# Side-chain substitutions in an antibody Fv against UPF0102 protein KDB80_03200

The target is UPF0102 protein KDB80_03200 from a Planctomycetota bacterium.

Target sequence: MTPPPRRAKAPRSELGAAGEELAATRLRASGYRIVARNLRTRIAEIDILARRRRLWVAVEVKTRRGPVAPERTVDPRQLERLADALRALAPSLAPRPRSLRVDVVAITVPVPDSDPELWHFPGDAFPPDG

Starting Fv, numbered sequentially along each chain: VH: EVQLVESGGGLVQPGRSLKLSCLASGSTLSDYNMKWIRQAPGKGLEWVASIDAGDGDTYYADTVKGRFTISRDNARNTLYLQMTSLRSEDTALYYCAASPTYKYRGAIAFWGPGTVVTVSS VL: EIVLTQSPTTMAASPGEKVTLNCLASSSVYSVTWYQQKSGASPKLWIYGTSNLASGVPNRFSGSGSGTSYSLAISSMEAEDVATYYCLHLSLNLRYTFGAGTKLELK

Modelled complex:
């Protein structure tokens, strides 16, 4: 008998964990249902898996302290891996997806003790079988 | 699950130094975001310092910044709090505490029994 | 600089009574965590992410809230619920803020 393998196990920073909580709260306020957090797949780890009706979204959360949020460069290869991971998950999701999307949520604290600034960058929607 | 045991508390005069230790067992300390939290007699909880599991960044409450240093020794599975320039308002029970990075949304979940620091002339 | 104000400071309740403990943040926060501390003991994680019960917490407890207003509720007071309850927030500046606590007693 073989136990299921653990995929990836890297300690997550306190900043990353706090940013993910803020992102989830804002997504809920925008009408998304949070389905999973830190979902490990064979292809990638999805920070937040969210849903609105039959649209399923893999959300990558980037959190940083410092003055610049909109200039954040997200690795396009990571976004491709998330899209691939979401496609691989789609047959097992309920309700069945009609549309998939990969989003980036960027969070920054530009000045110490300031309120965080959140930017939501929706990706282009794509079909689950495509 | 991690178990935490603090030591090194005692009675000291104002302006002196103490070093607190927290031995972790049952798990690897570097997998957790570690904290020191204190509680003055009959008072509430107060966060003192944190050390991040990932990159080891450190954070301090304003009341202790510049006087206290949090550190860890991964080989000994031990967290430290070096306290200098101690004041009477530092008198408290000092807890070692741990946040798992993948459970409880990163909330502080594991606490030691604490070690008492008394700063009095 | 978030301040968490807990009210009431002290509360007494009879067995079976509904209890509500409040935590008011000085400005909007994204979530609140609750700790239970019995006399002479270390705090225990009670509710995390505003509304999720920690392992072993009885279902009579619930957490709710958003923005600046958060609460912990007990649907039916039990003697074992006698404790001090603290709310906590972690800012994105990685500062932890505790409320001053609400002491819950049997009436």
């Amino acid at each position: 008998m073989t136990p299921p393998p653990r995929r990836a196990k890297a300690p997550r920073s306190e900043l990353g964990a706090a940013g993910e909580e803020l992102a989830a709260t804002r997504l809920r306020a925008s009408g998304y249902r949070i389905v999973a957090r830190n979902l490990r797949t064979r292809i990638a780890e999805i920070d937040i898996l969210a849903r609105r009706r039959r649209l399923w979204v893999a959300v990558e959360v980037k959190t940083r302290r410092g003055p610049v949020a909109p200039e954040r460069t997200v690795d396009p290869r990571q976004l491709e891996r998330l899209a691939d991971a979401l496609r691989a998950l789609a047959p097992s999701l309920a309700p069945r997806p009609r549309s998939l999307r990969v989003d980036v949520v960027a969070i920054t604290v530009p000045v110490p003790d300031s309120d965080p600034e959140l930017w939501h960058f929706p990706g282009d929607a794509f079909p689950p079988d495509g | 699950e991690v178990q935490l045991v603090e030591s090194g508390g005692g009675l000291v005069q104002p302006g002196r130094s103490l070093k607190l230790s927290c031995l972790a067992s049952g798990s690897t300390l570097s997998d957790y975001n570690m904290k020191w939290i204190r509680q003055a007699p009959g008072k509430g909880l107060e966060w003192v310092a944190s050390i991040d599991a990932g990159d080891g960044d450190t954070y301090y409450a304003d009341t202790v910044k510049g006087r206290f240093t949090i550190s860890r020794d991964n080989a000994r599975n031990t967290l430290y709090l070096q306290m200098t320039s101690l004041r009477s308002e530092d008198t408290a029970l000092y807890y070692c505490a741990a946040s798992p990075t993948y459970k409880y949304r990163g909330a502080i979940a594991f606490w030691g029994p604490g070690t008492v620091v008394t700063v009095s002339s | 600089e978030i301040v968490l104000t807990q009210s009431p400071t002290t509360m007494a309740a009879s067995p079976g009574e509904k209890v509500t403990l409040n935590c008011l943040a000085s400005s909007s926060v994204y979530s609140v965590t609750w700790y239970q501390q019995k006399s002479g003991a270390s705090p225990k994680l009670w509710i995390y992410g505003t509304s999720n019960l920690a392992s072993g917490v009885p279902n009579r407890f619930s957490g709710s809230g958003s923005g600046t207003s958060y609460s912990l509720a007990i649907s039916s007071m039990e003697a074992e619920d006698v404790a001090t309850y603290y709310c906590l927030h972690l800012s994105l500046n990685l500062r932890y803020t505790f409320g001053a606590g609400t002491k819950l007693e049997l009436k």

Every structure and binding outcome here comes from prediction, and none from experiment.

## VH A53T and VL L92K

The design combining VH A53T and VL L92K ranks far worse than the starting Fv, which remains the template. VH A53 in CDR-H2 rests against target P11, and VL L92 in CDR-L3 against target A18, L22 and P116. The variant has no reliable pose. A lysine charge plausibly suits that nonpolar patch poorly, but either substitution could be responsible.

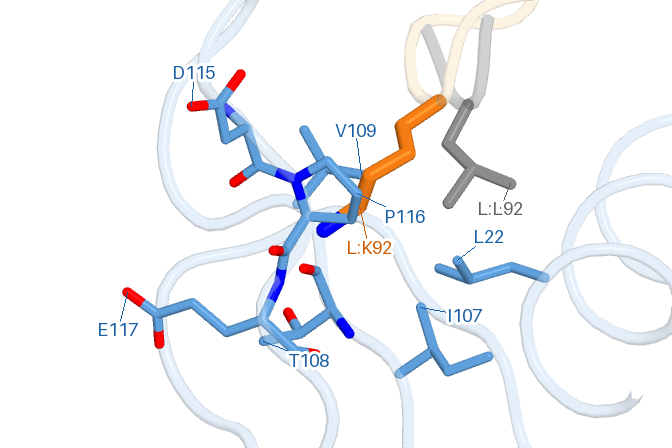
VL L92K overlaid on the template pose near target L22, V109 and P116, with the old side chain gray, the new one orange and target residues blue. Only one of the repeated predictions is pictured each time, with dashes for its possible hydrogen bonds; the discussion ignores those that don't recur across predictions.

## VH G54V

VH G54V, in CDR-H2, is predicted to be advantageous and enters the template. Glycine only grazes target P11, whereas valine lies against P11, R12 and S13, probably filling unused space along this loop. Elsewhere, a close approach of like charges between VH D52 and target E14 disappears, as does the packing of VL L92 on target L22.

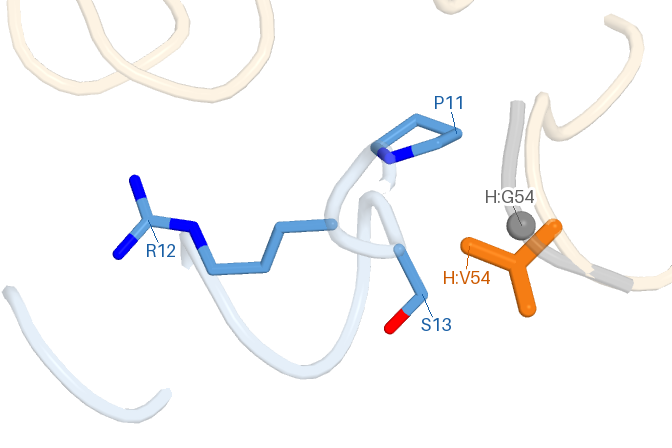
VH G54V beside target P11, R12 and S13.

## VH N33R

In CDR-H1, VH N33R is expected to reduce affinity sharply. Asparagine hydrogen-bonds to the backbone of target R12 and lies against E14. With arginine the Fv cannot be placed confidently, suggesting that a long side chain fits badly here despite the nearby acid.

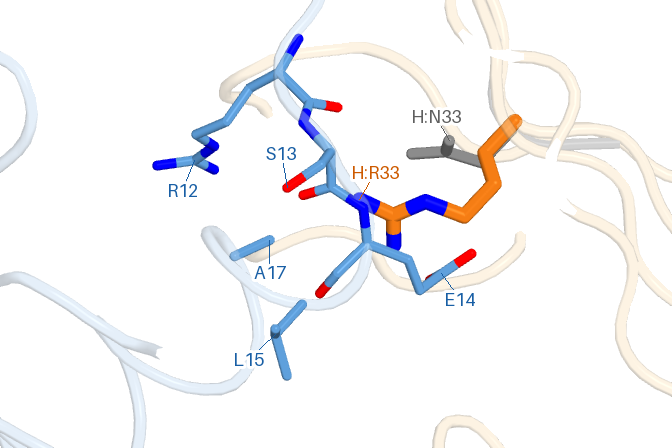
VH N33R overlaid on the template pose near target R12, S13 and E14.

## VL L94V

VL L94V is computed to be highly unfavorable. This CDR-L3 leucine contacts target E14 and L15, and no dependable binding mode emerges for valine. Although still hydrophobic, valine is shorter and branches nearer the backbone, so it may not reach the same surface.

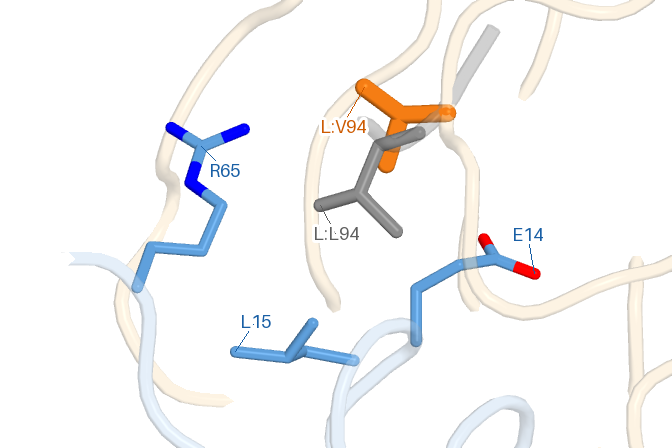
VL L94V overlaid on the template pose near target E14, L15 and R65.

## VH T101R

The CDR-H3 substitution VH T101R ranks worse. Threonine nestles against target P11 and R12 and hydrogen-bonds to R12 through both its backbone and its hydroxyl. Arginine keeps only the bond from its backbone. VH N33 also loses its bond to target R12, and VH A53 and Y102 their packing against target P11, as though the added bulk loosens the hold on this loop.

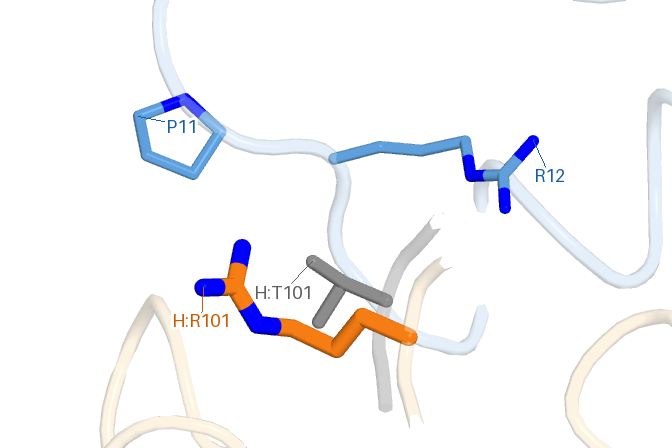
VH T101R beside target P11 and R12.

## VL L94H

VL L94H is predicted to destabilize the complex severely. Leucine's contacts with target E14 and L15 give way to an uncertain pose. Since both a polar ring and the smaller valine fare badly, the site appears to select for leucine's particular nonpolar shape.

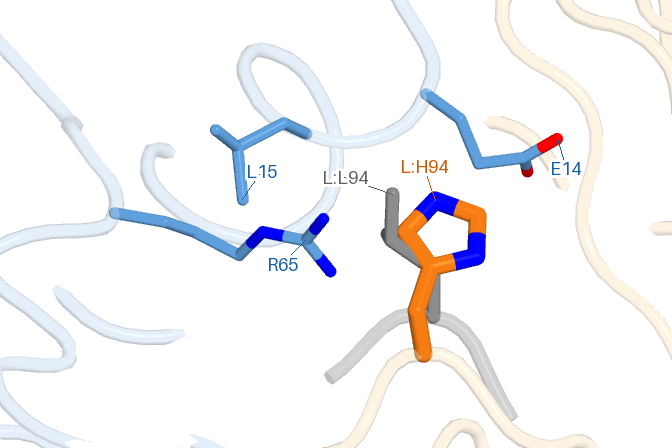
VL L94H overlaid on the template pose near target E14, L15 and R65.

## VH R105G

VH R105G, in CDR-H3, is expected to enhance affinity and is carried forward. Arginine forms a salt bridge with target E21, but also presses against R37 and lies near R28. Glycine merely brushes target A17, E21 and R37, and VH V54 loses its packing against target P11. Relief from repulsion between positive charges seems to outweigh the lost contacts.

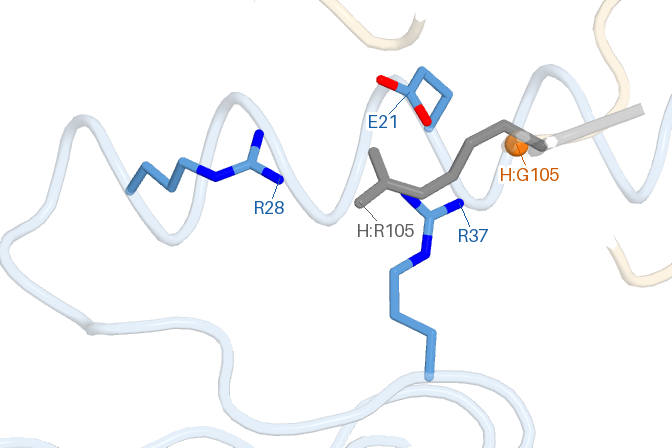
VH R105G beside target E21, R28 and R37.

## VH T101N and VL L92V

Together, VH T101N and VL L92V are predicted to be very damaging. In the template, the threonine holds target P11 and R12, while the leucine now meets target A18, V109 and P116. The variant's placement is unreliable. Altered hydrogen-bond geometry and shorter hydrophobic reach are both plausible causes, and the pair does not separate them.

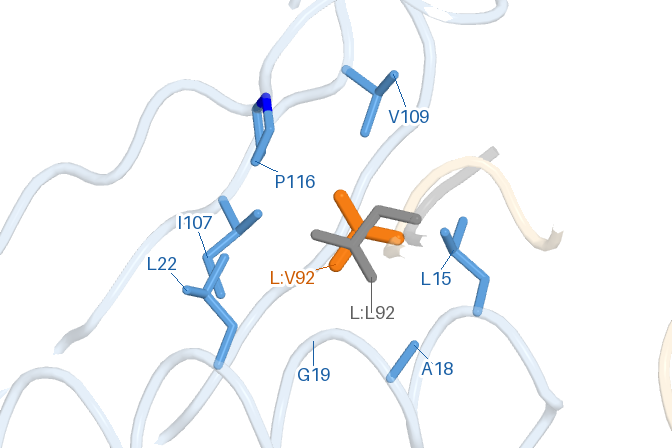
VL L92V beside target A18, V109 and P116.

## VH G105Y

VH G105Y is predicted to be tolerated, ranking about level with the template, which keeps glycine. Tyrosine makes real contact with target E21 and R37, where glycine makes hardly any, yet gains nothing. That such different neutral residues perform alike suggests that arginine's drawback is its charge rather than its size.

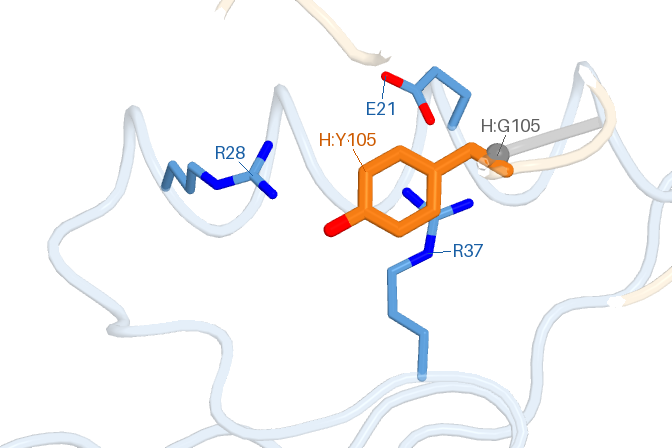
VH G105Y beside target E21, R28 and R37.

## VL G49L

With VL G49L in CDR-L2, the design ranks far worse. Glycine just reaches target E21, and leucine yields no trustworthy pose. A bulky hydrocarbon may crowd the carboxylate without offering it a polar partner.

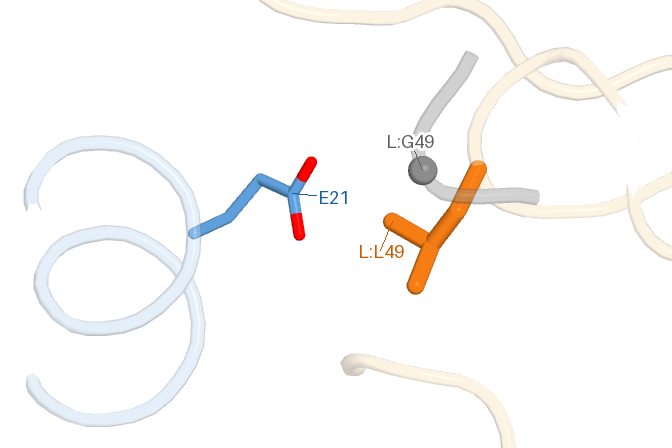
VL G49L beside target E21.

## VH N33Q and VH Y102M

The pair VH N33Q and VH Y102M is computed to be strongly unfavorable. The asparagine bonds to the backbone of target R12. The CDR-H3 tyrosine bonds to that of target A10 and spreads across K9, P11, R12 and N38. The variant has no well-defined pose. Glutamine may overshoot its partner, and methionine lacks both ring and hydroxyl, but their separate costs are unknown.

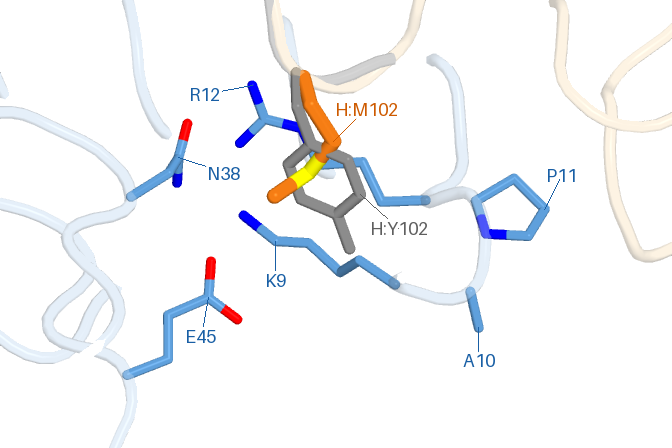
VH Y102M overlaid on the template pose near target K9, A10, P11, R12 and N38.

## VH G106F and VL G49S

VH G106F with VL G49S is predicted to stabilize the complex, and both join the template. VH G106 in CDR-H3 only skims target E14 and A17, as VL G49 skims target E21. Their replacements converge on that glutamate, phenylalanine packing against it and serine forming a hydrogen bond. A small hydroxyl plausibly suits the carboxylate better than leucine does, although neither substitution can be credited alone.

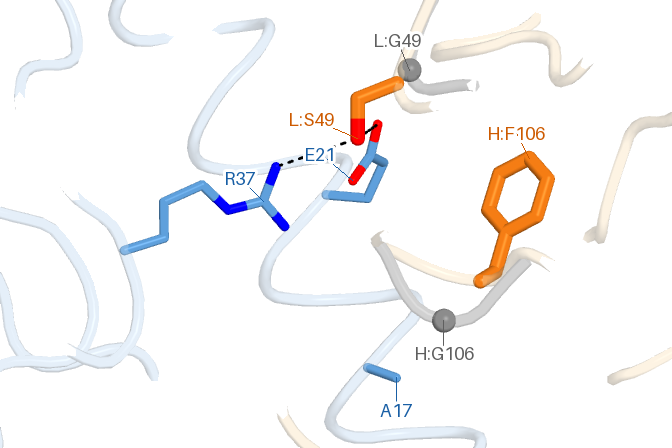
VL G49S and VH G106F beside target A17, E21 and R37.

## VH N33F and VH T101V

Combining VH N33F and VH T101V is expected to reduce affinity greatly. Phenylalanine lies against target S13, E14 and A17, and valine keeps a bond from its backbone to target R12, but both side-chain hydrogen bonds to the R12 backbone vanish. Position 101 also loses its packing, and VH A53 and Y102 lose contacts with the same loop. Nonpolar contact apparently cannot replace these directional bonds, though the two effects are not isolated.

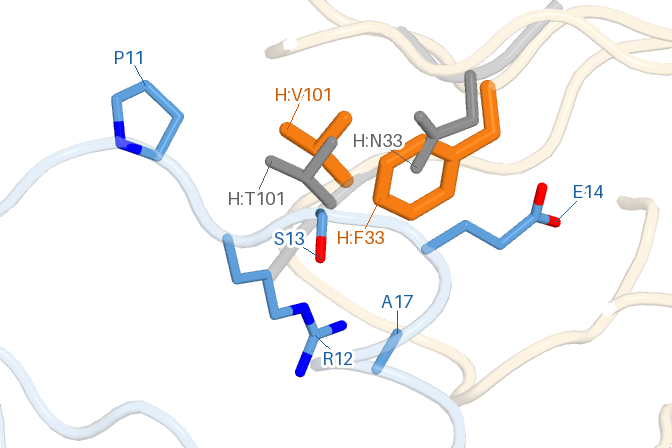
VH N33F and VH T101V beside target P11, R12, S13, E14 and A17.

## VH Y102G and VL N93R

The design carrying VH Y102G and VL N93R ranks worse. Tyrosine's broad footprint shrinks to a glancing contact with target N38, and the backbone of VH T101 loses its bond to target R12. In CDR-L3, arginine trades asparagine's hydrogen bond to the backbone of target D113 for a salt bridge with that residue. The missing ring is the likelier cause, but the arginine is untested alone.

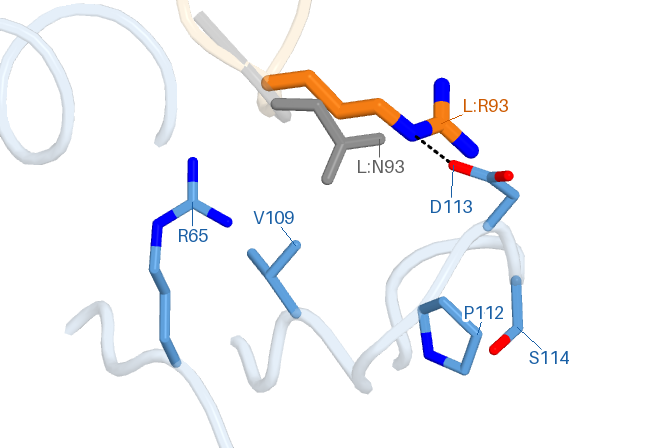
VL N93R beside target P112, D113 and S114.

## VL Y96E

VL Y96E is predicted to be severely damaging. The CDR-L3 tyrosine both touches and hydrogen-bonds to target E14, while the glutamate variant finds no convincing pose. Replacing a hydrogen-bond donor with a second negative charge probably repels the target's carboxylate.

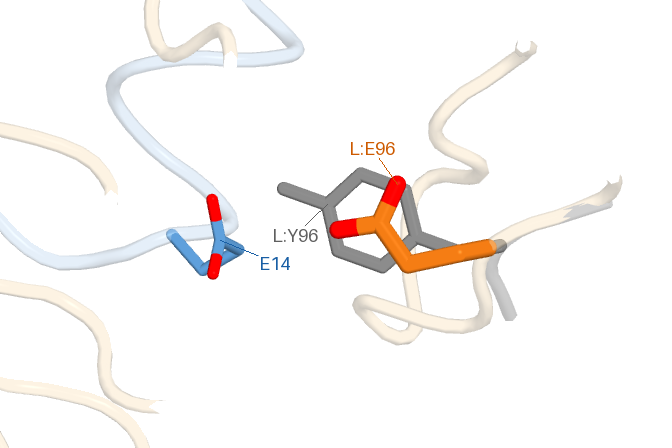
VL Y96E overlaid on the template pose near target E14.

## VH D52S

In CDR-H2, VH D52S is computed to be unfavorable. Serine preserves aspartate's hydrogen bond to the backbone of target E14 but not its packing against S13. VH A53 also stops packing against target P11, and the VH T101 hydroxyl loses its bond to target R12. Aspartate may therefore help seat the whole loop.

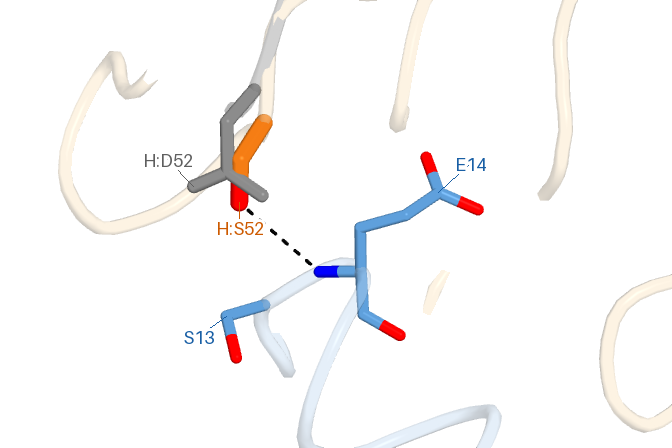
VH D52S beside target S13 and E14.

## VH F106Y

VH F106Y ranks about the same as the template, which retains phenylalanine. Both rings lie against target E21, and the added hydroxyl finds no evident partner.

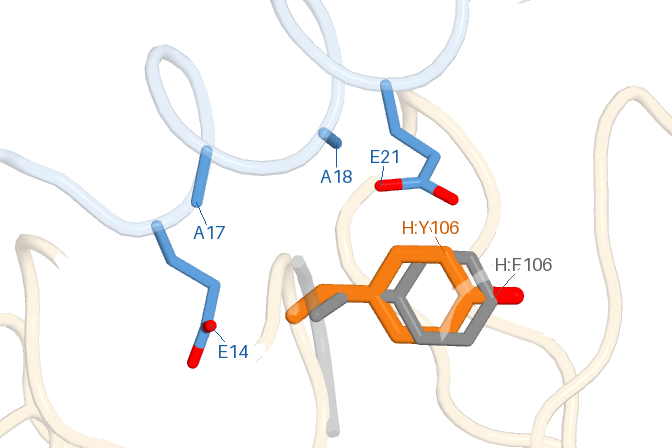
VH F106Y beside target E14, A17, A18 and E21.

## The final design and what the target favors

The best design carries VH G54V, VH R105G, VH G106F and VL G49S. It ranks far better than the starting Fv, and its interface is predicted with confidence.

Final Fv: VH: EVQLVESGGGLVQPGRSLKLSCLASGSTLSDYNMKWIRQAPGKGLEWVASIDAVDGDTYYADTVKGRFTISRDNARNTLYLQMTSLRSEDTALYYCAASPTYKYGFAIAFWGPGTVVTVSS VL: EIVLTQSPTTMAASPGEKVTLNCLASSSVYSVTWYQQKSGASPKLWIYSTSNLASGVPNRFSGSGSGTSYSLAISSMEAEDVATYYCLHLSLNLRYTFGAGTKLELK

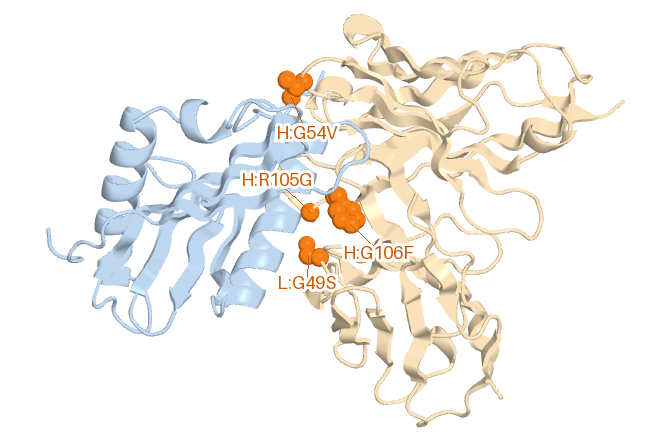
The final complex, with the target pale blue, the Fv pale orange and the side chains that differ from the start as orange spheres.

Along the target loop from K9 to S13, the predictions favor hydrogen bonds to the backbone supported by close packing. These come from compact polar side chains at VH N33, D52 and T101, the ring of VH Y102 and a small hydrophobic residue at VH V54. Target E14 is met by the positive charge of VH K35 and the hydroxyl of VL Y96. Leucine is preferred beside it at VL 94, and probably also at VL 92, facing target A18, V109 and P116.

Around target E21, the predictions favor neutral partners: glycine or tyrosine at VH 105, and an aromatic ring at VH 106 together with serine at VL 49. They disfavor positive charge near target R28 and R37, an acid at VL 96, a bulky hydrocarbon at VL 49, and long or nonpolar replacements at VH 33 and 101.